# Fitting a nanobody to an Alteromonadaceae toxin

How can a binder cover oily side chains while also satisfying the charges around them? The site on this target, a toxin from Alteromonadaceae, poses that problem: its helices and strand display hydrophobic, acidic and basic residues close together.

Target sequence, possibly one domain of the toxin: MVTKFRVSKAAANDLYEIGVYTEEYWGKEQRNNYLDDLESRFIELANDANSALAIPRNDIKWGCFSSNVNKHMIVFRKFKYGIRIIRVLHQSMDIVRQLQ

Starting nanobody (VHH): QVQLVESGGGLVQPGGSLRLSCAASGFSSREFPLMTMGWFRQAPGQGLEAVAAIRGFRGSTYYADSVKGRFTISRDNSKNTLYLQMNSLRAEDTAVYYCAANVLPRSVASDEYEYWGQGTLVTVSS

A model of the two together, with the target as the first chain:
Amino acid sequence: MVTKFRVSKAAANDLYEIGVYTEEYWGKEQRNNYLDDLESRFIELANDANSALAIPRNDIKWGCFSSNVNKHMIVFRKFKYGIRIIRVLHQSMDIVRQLQ
Amino acid sequence: QVQLVESGGGLVQPGGSLRLSCAASGFSSREFPLMTMGWFRQAPGQGLEAVAAIRGFRGSTYYADSVKGRFTISRDNSKNTLYLQMNSLRAEDTAVYYCAANVLPRSVASDEYEYWGQGTLVTVSS
């Protein structure tokens, strides 16, 4: 199965910071497992255009969707090739300010 | 702008060795540690074949069955460089070898890779 997600530069920065934080508090293996869990959700979202996991978020920006994994929210857009991951934000963050 | 540049190809006799390099530039310091990087090859008249891949954060590797035990993929994050050590080369290893990369993918399907080099030719012949 061809499953396509693309990660924006901002989302890559988010993922890097999540990795640093997770490793600091829980070690490398937990970091690796959590980043794998996030990637698995990206794959799920790319495969299922009508997924219950994908919540429309035009309240943030037109054409955006969100999906929650643990304490993070994935913000993404849909494209012909699949999805583009825009941000991966901690649920405590001010989403509007982070997406400005 | 992102660039992948392969080097190290050439003509070698069967049983010989080559080391391919791929220099990556234009990635941020936060993207590169997350990058999956890989080597693909295309022999004349054949489709593109995944040869080997290595994940950035976990370091896990993939090898095609045809190259297991003979080829070794590695990376040097301080130099933003990917390597393929090719030992015990055979005539069927003759191909153009491409470096490819993208953030995160665990798959070796070629359309999961966003960035590609121009390729380096490896010829294994007497």

Nothing here is measured experimentally; structures and binding effects are both computed predictions. Numbering runs sequentially along each chain, without an antibody scheme. Each design alters the parent sequence, meaning the best so far, and its changes carry forward only if predicted binding improves. CDR1, CDR2 and CDR3 are the nanobody's binding loops.

## P33V and L34M

In CDR1, Pro33 rests on target Tyr16, and Leu34 on target Ala12, Leu15 and Tyr16. Is predicted binding worse or better with P33V and L34M?

Neither; it is about unchanged, and the parent sequence stays. Val33 still meets target Tyr16, while Met34 trades target Ala12 for Leu35. Similar hydrophobic coverage probably explains the tie.

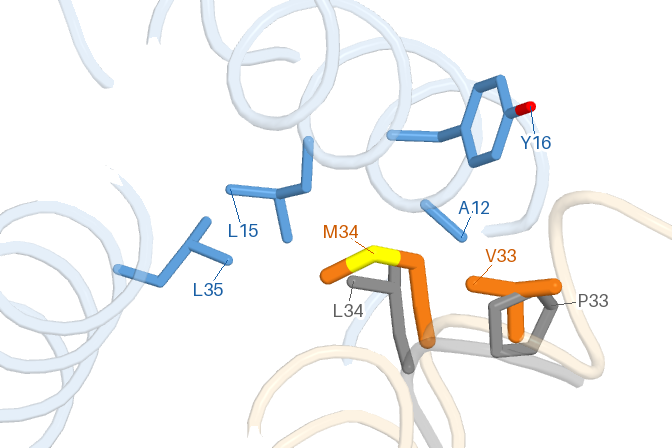
P33V and L34M, with old side chains gray, new ones orange, and target Ala12, Leu15, Tyr16 and Leu35 blue. Here and below, any dashes link polar atoms that lie close in one sampled model; only those that persist from model to model count as bonds in the text.

## M37L and N102V

Met37 in CDR1 has no lasting target contact, and Asn102 in CDR3 only grazes target Phe5 and Arg6. Judge the design with M37L and N102V: does predicted binding drop?

No, it climbs, and both changes carry forward. Neither new residue makes much contact, but binder Pro105 now meets target Phe5, and binder Glu112 gains a backbone hydrogen bond to target Arg6. The benefit may come indirectly, through loop shape.

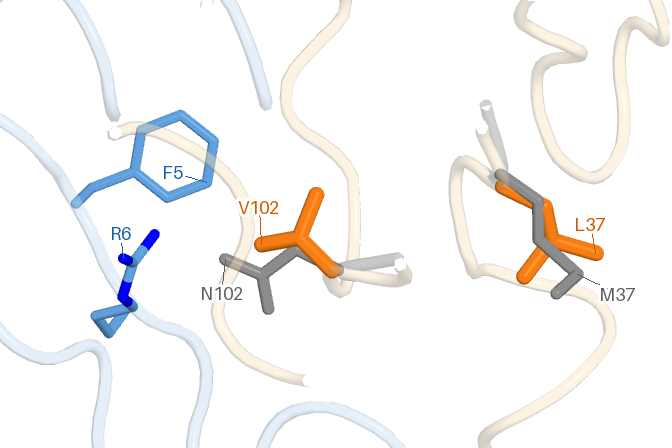
M37L and N102V, shown with target Phe5 and Arg6.

## E31R and E114S

Glu31 in CDR1 forms a salt bridge with target Lys9, and Glu114 in CDR3 lies against target Arg6. Would a design with E31R and E114S be expected to bind less well than the parent sequence?

Yes, far less well. No reliable binding arrangement emerges. Repulsion between binder Arg31 and target Lys9 is plausible, though E114S also removes an acid near a positive charge.

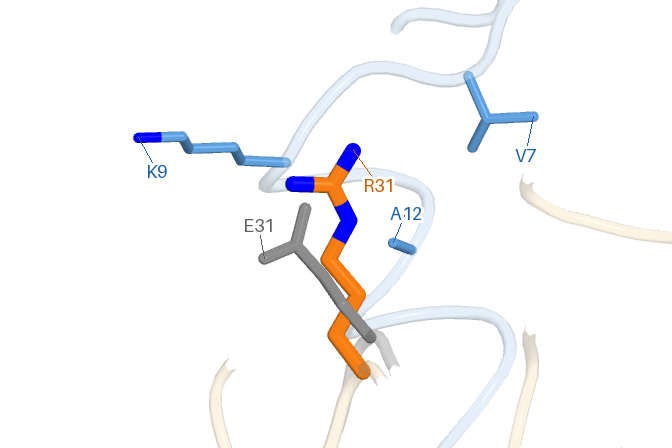
E31R with target Val7, Lys9 and Ala12.

## F57V and Y113F

Phe57 in CDR2 contacts target Tyr16, Arg31 and Leu35, while Tyr113 in CDR3 brushes target Arg6. Frankly, are F57V and Y113F bad news for binding?

No, good news: predicted binding rises, and both join the parent sequence. Val57 sits against target Asn32 and Leu35, with a backbone hydrogen bond to target Arg31, while Phe113 stays peripheral. Compact valine may suit the helix better, but neither change is tested alone.

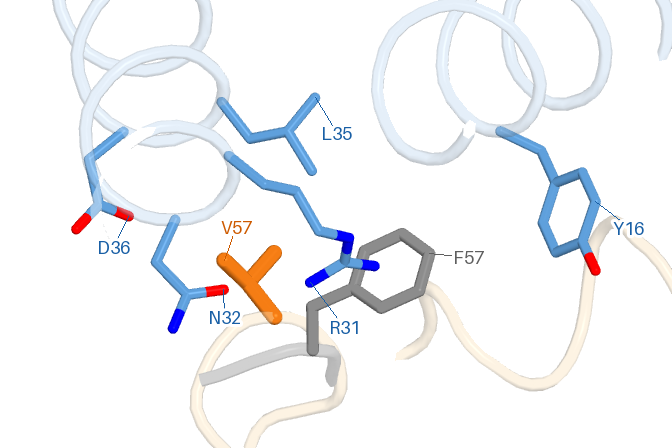
F57V with target Tyr16, Arg31, Asn32 and Leu35.

## F27Y and L34F

In CDR1, Phe27 skims target Lys9, and Leu34 covers target Ala12, Leu15 and Tyr16. Would you call F27Y with L34F a gain or a loss for binding?

Seemingly a large loss, by prediction. Tyr27 finds no steady partner, Phe34 shifts from target Ala12 to Leu35, and binder Glu31 loses its salt bridge. Methionine makes the same shift harmlessly, so the rigid ring may be the difficulty, although F27Y could contribute.

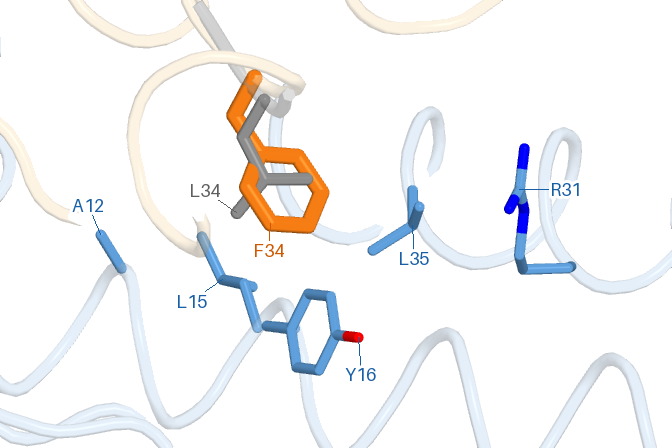
L34F with target Ala12, Leu15, Tyr16 and Leu35.

## R55P and V57T

In CDR2, Arg55 pairs with target Asp36 and Glu39, and Val57 engages target Arg31, Asn32 and Leu35. Is modelled binding worse or better with R55P and V57T?

Worse. Pro55 loses both salt bridges, and Thr57 hardly reaches valine's former partners. Binder Arg58 switches from target Glu29 to Glu39, apparently without making up for the lost charge and packing.

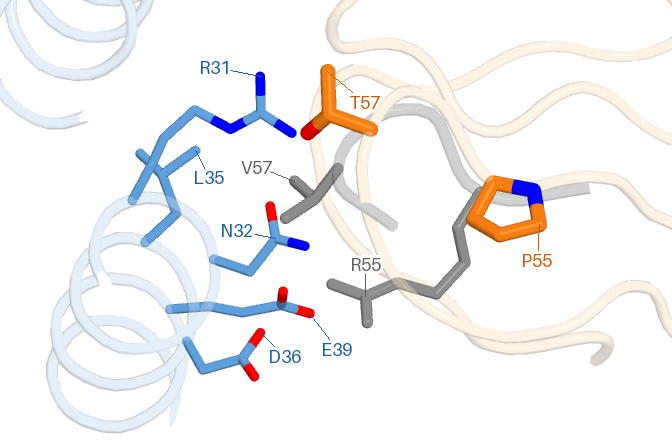
R55P and V57T with target Arg31, Asn32, Leu35, Asp36 and Glu39.

## E31I and L104F

Binder Glu31 pairs with target Lys9 and touches Ala12, while Leu104 in CDR3 nestles against target Phe5 and Phe42. Judge E31I with L104F: does computed binding drop?

Yes, steeply. Ile31 keeps only target Ala12, while Phe104 adds target Leu15, Leu35 and Glu39. More contact does not guarantee a better fit: the missing salt bridge may outweigh it, or the ring may crowd the site.

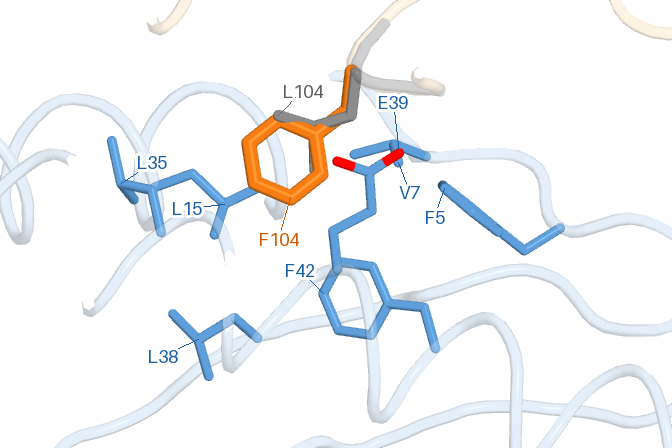
L104F with target Phe5, Leu15, Leu35, Glu39 and Phe42.

## R30G and P105G

Arg30 in CDR1 hydrogen-bonds to target Asn13, lies along Tyr16 and pairs with Glu17. Pro105 in CDR3 leans on target Phe5. Would a design with R30G and P105G be predicted to bind less well than the parent sequence?

No, it is predicted to bind better, and both changes are kept. Gly30 and Gly105 make backbone hydrogen bonds to target Asn13 and Glu39, respectively, and binder Ser28 gains target Lys9 and Asn13. Glycine's flexibility may let the loops settle closer, repaying the lost side-chain contacts.

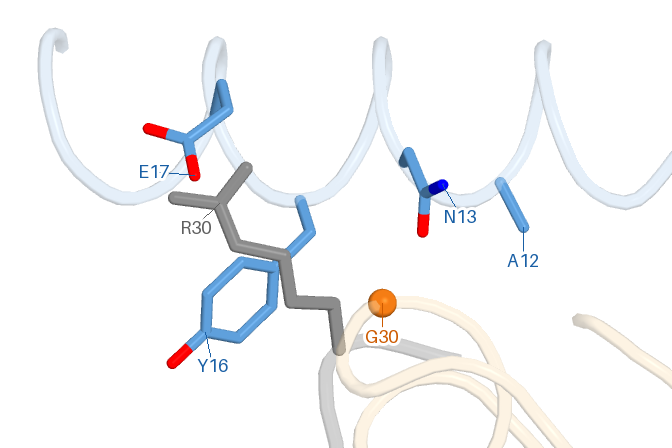
R30G with target Ala12, Asn13, Tyr16 and Glu17.

## G26V and F113P

Gly26 in CDR1 makes a backbone hydrogen bond to target Lys9, and binder Phe113 grazes target Arg6. Do G26V and F113P spell trouble for binding?

Yes, predicted binding suffers. Pro113 remains marginal, but Val26 loses the hydrogen bond and binder Glu31 its salt bridge. Branched valine may disfavor the loop shape that holds target Lys9.

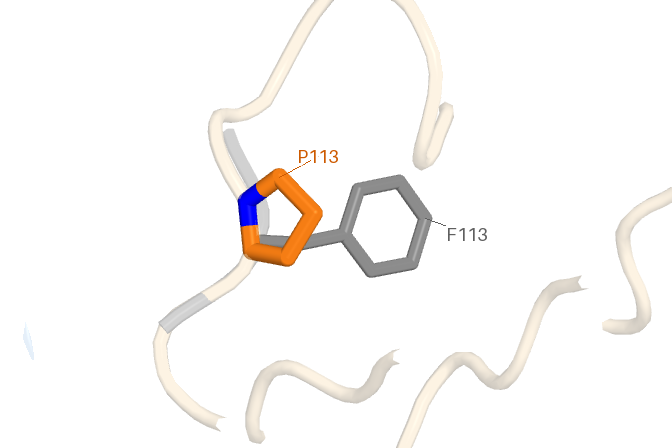
F113P, with no target residue near enough to be drawn.

## E31I and L104M

Binder Glu31 pairs with target Lys9 and contacts Ala12; binder Leu104 meets target Phe5, Glu39 and Phe42. In your view, is E31I with L104M a gain or a loss?

The prediction is a heavy loss. Ile31 cannot form the salt bridge, and binder Ser28 and Gly30 release target Asn13. Met104 gains target Leu15 and Leu35 but leaves Phe42. Both E31I designs fare badly, which points toward the missing acid, yet both also replace Leu104.

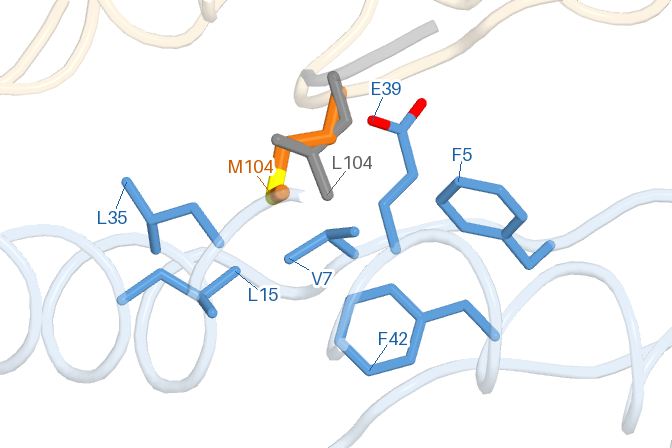
L104M with target Phe5, Leu15, Leu35, Glu39 and Phe42.

## S29G and L34G

In CDR1, Ser29 just reaches target Tyr16, and Leu34 presses on target Leu15 and Tyr16. Is predicted binding worse or better with S29G and L34G?

Far worse, and the nanobody has no dependable placement. Removing leucine probably uncovers the hydrophobic patch, and extra glycines may leave the loop too loose.

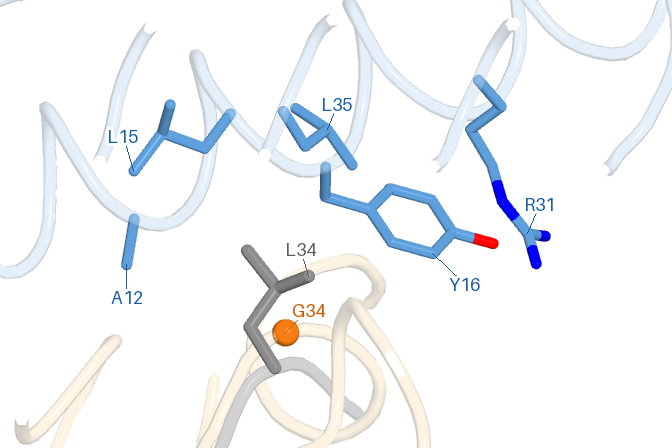
L34G with target Ala12, Leu15, Tyr16 and Leu35.

## V103W and L104W

In CDR3, Val103 touches target Val7 and Ala12, and Leu104 touches target Phe5, Glu39 and Phe42. Judge V103W with L104W: does expected binding drop?

Yes, sharply. The modelled complex is too uncertain to read contacts from, but adjacent tryptophans likely need more room than this surface offers.

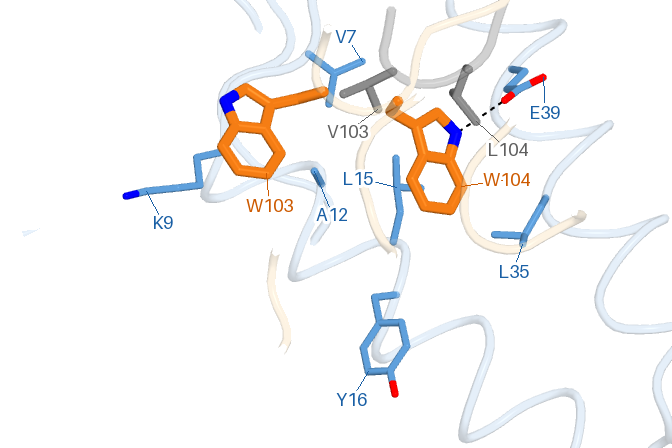
V103W and L104W with target Val7, Ala12, Leu15, Leu35 and Glu39.

## R58I and D111I

Arg58 in CDR2 pairs with target Glu29 and Asp36, rests on Asn32 and hydrogen-bonds to Asn33. Asp111 in CDR3 lies against target Lys4. Would R58I with D111I bind less well than the parent sequence?

Yes, far less well in the prediction. Ile58 only brushes target Asn32 and Asp36, while Ile111 leaves target Lys4 and makes a backbone hydrogen bond to Arg6. Both changes put oily groups in charged surroundings, so either could be responsible.

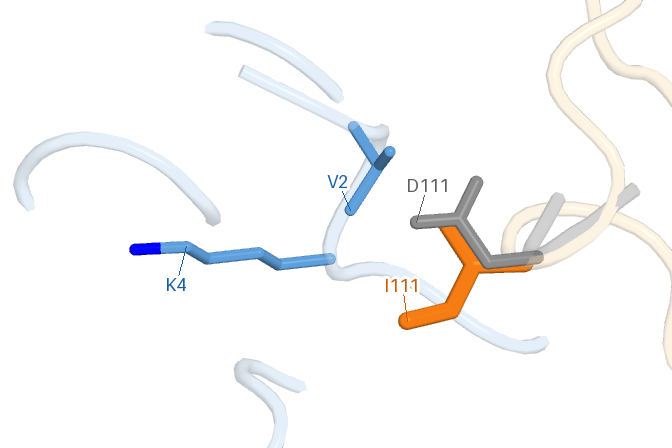
D111I with target Val2 and Lys4.

## G26R and G105P

Binder Gly26 and Gly105 make backbone hydrogen bonds to target Lys9 and Glu39, respectively. Plainly put, are G26R and G105P bad news?

Yes, computed binding weakens. Both bonds disappear, though Pro105 regains target Phe5. Binder Arg106 rearranges, gaining a salt bridge to target Asp36 but losing its hydrogen bond to Ser40. Proline's lack of a backbone NH may matter, as may the new positive charge near target Lys9.

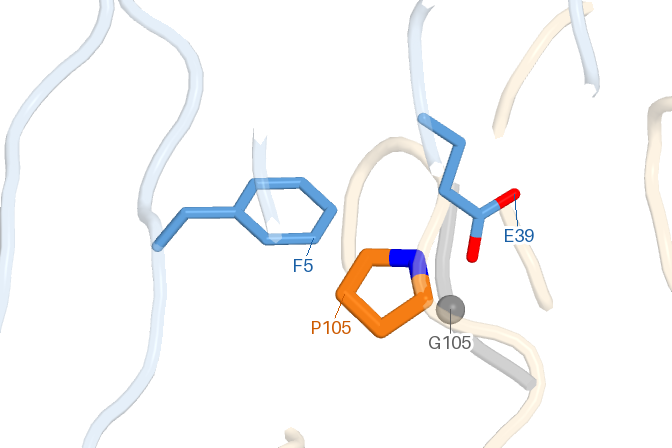
G105P with target Phe5 and Glu39.

## G26P and R106K

Binder Gly26 hydrogen-bonds to target Lys9. Arg106 in CDR3 pairs with target Glu39, touches Ile43, and hydrogen-bonds to Ser40 and the Asp36 backbone. Would you count G26P with R106K as a gain or a loss?

Seemingly a loss in predicted binding. Pro26 scarcely meets target Lys9, binder Glu31 loses its salt bridge, and Lys106 merely rests on target Glu39. Lysine keeps the charge but probably cannot reproduce arginine's spread of hydrogen bonds.

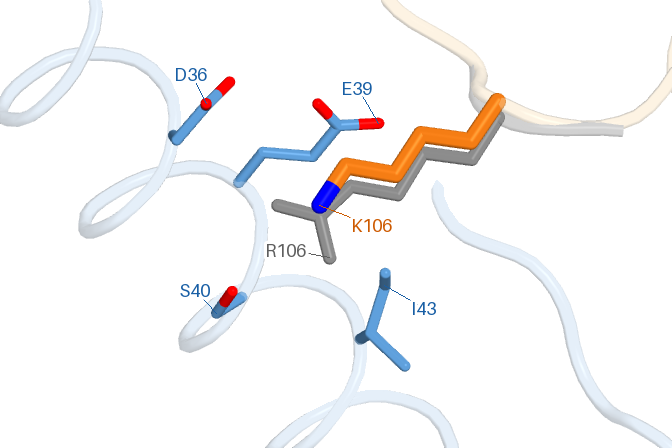
R106K with target Asp36, Glu39, Ser40 and Ile43.

## S29R and R58Q

Binder Ser29 skims target Tyr16, while binder Arg58 engages target Glu29, Asn32, Asn33 and Asp36. Is predicted binding worse or better with S29R and R58Q?

Neither; it holds about level, so the parent sequence stays. Arg29 lies against target Tyr16, and Gln58 touches target Asn32 and hydrogen-bonds to Asp36. A neutral polar residue may suffice at position 58, or Arg29 may offset a loss there.

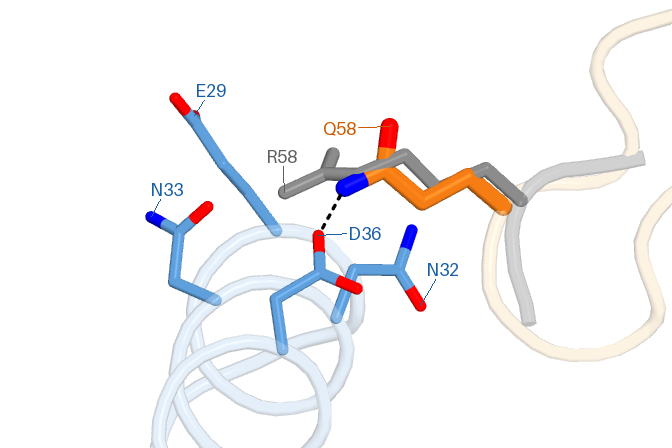
R58Q with target Glu29, Asn32, Asn33 and Asp36.

## What does this target want from a binder?

The best design carries R30G, M37L, F57V, N102V, P105G and Y113F. It is predicted to bind far better than the starting nanobody, with a confidently modelled interface.

Final sequence: QVQLVESGGGLVQPGGSLRLSCAASGFSSGEFPLMTLGWFRQAPGQGLEAVAAIRGVRGSTYYADSVKGRFTISRDNSKNTLYLQMNSLRAEDTAVYYCAAVVLGRSVASDEFEYWGQGTLVTVSS

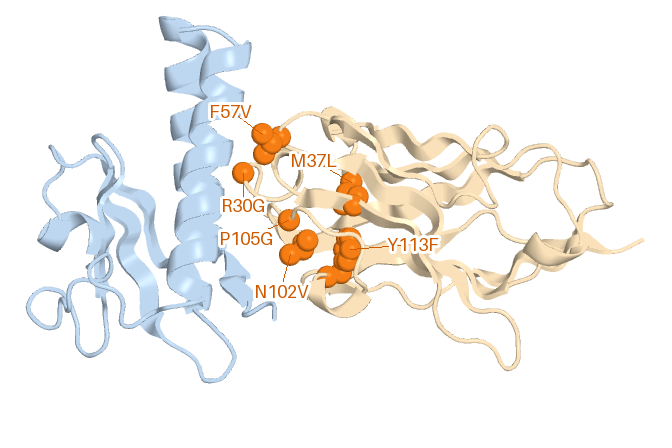
The whole final complex, with the target pale blue, the binder pale orange, and side chains that differ from the start as orange spheres.

Because the changes come in pairs, preferences at single positions are inferences. The predictions favor moderately sized hydrophobic side chains on the binder: Leu34 against target Leu15 and Tyr16, Val57 against target Leu35, Val103 against target Val7 and Ala12, and Leu104 against target Phe5 and Phe42.

Around these, they favor complementary charge. Binder Glu31 faces target Lys9, binder Asp111 and Glu114 lie by target Lys4 and Arg6, and binder Arg55 and Arg106 meet target Asp36 and Glu39. Binder position 58 appears to need a polar side chain, though perhaps not a charged one. Glycines at binder positions 26, 30 and 105 are favored where the backbone supplies the hydrogen bonds.

The predictions argue against removing the binder's acid at 31, placing aromatic bulk at 34, 103 or 104, or stripping Leu34 to glycine. They also disfavor designs with proline at 55, lysine at 106, or oily side chains at 58 and 111.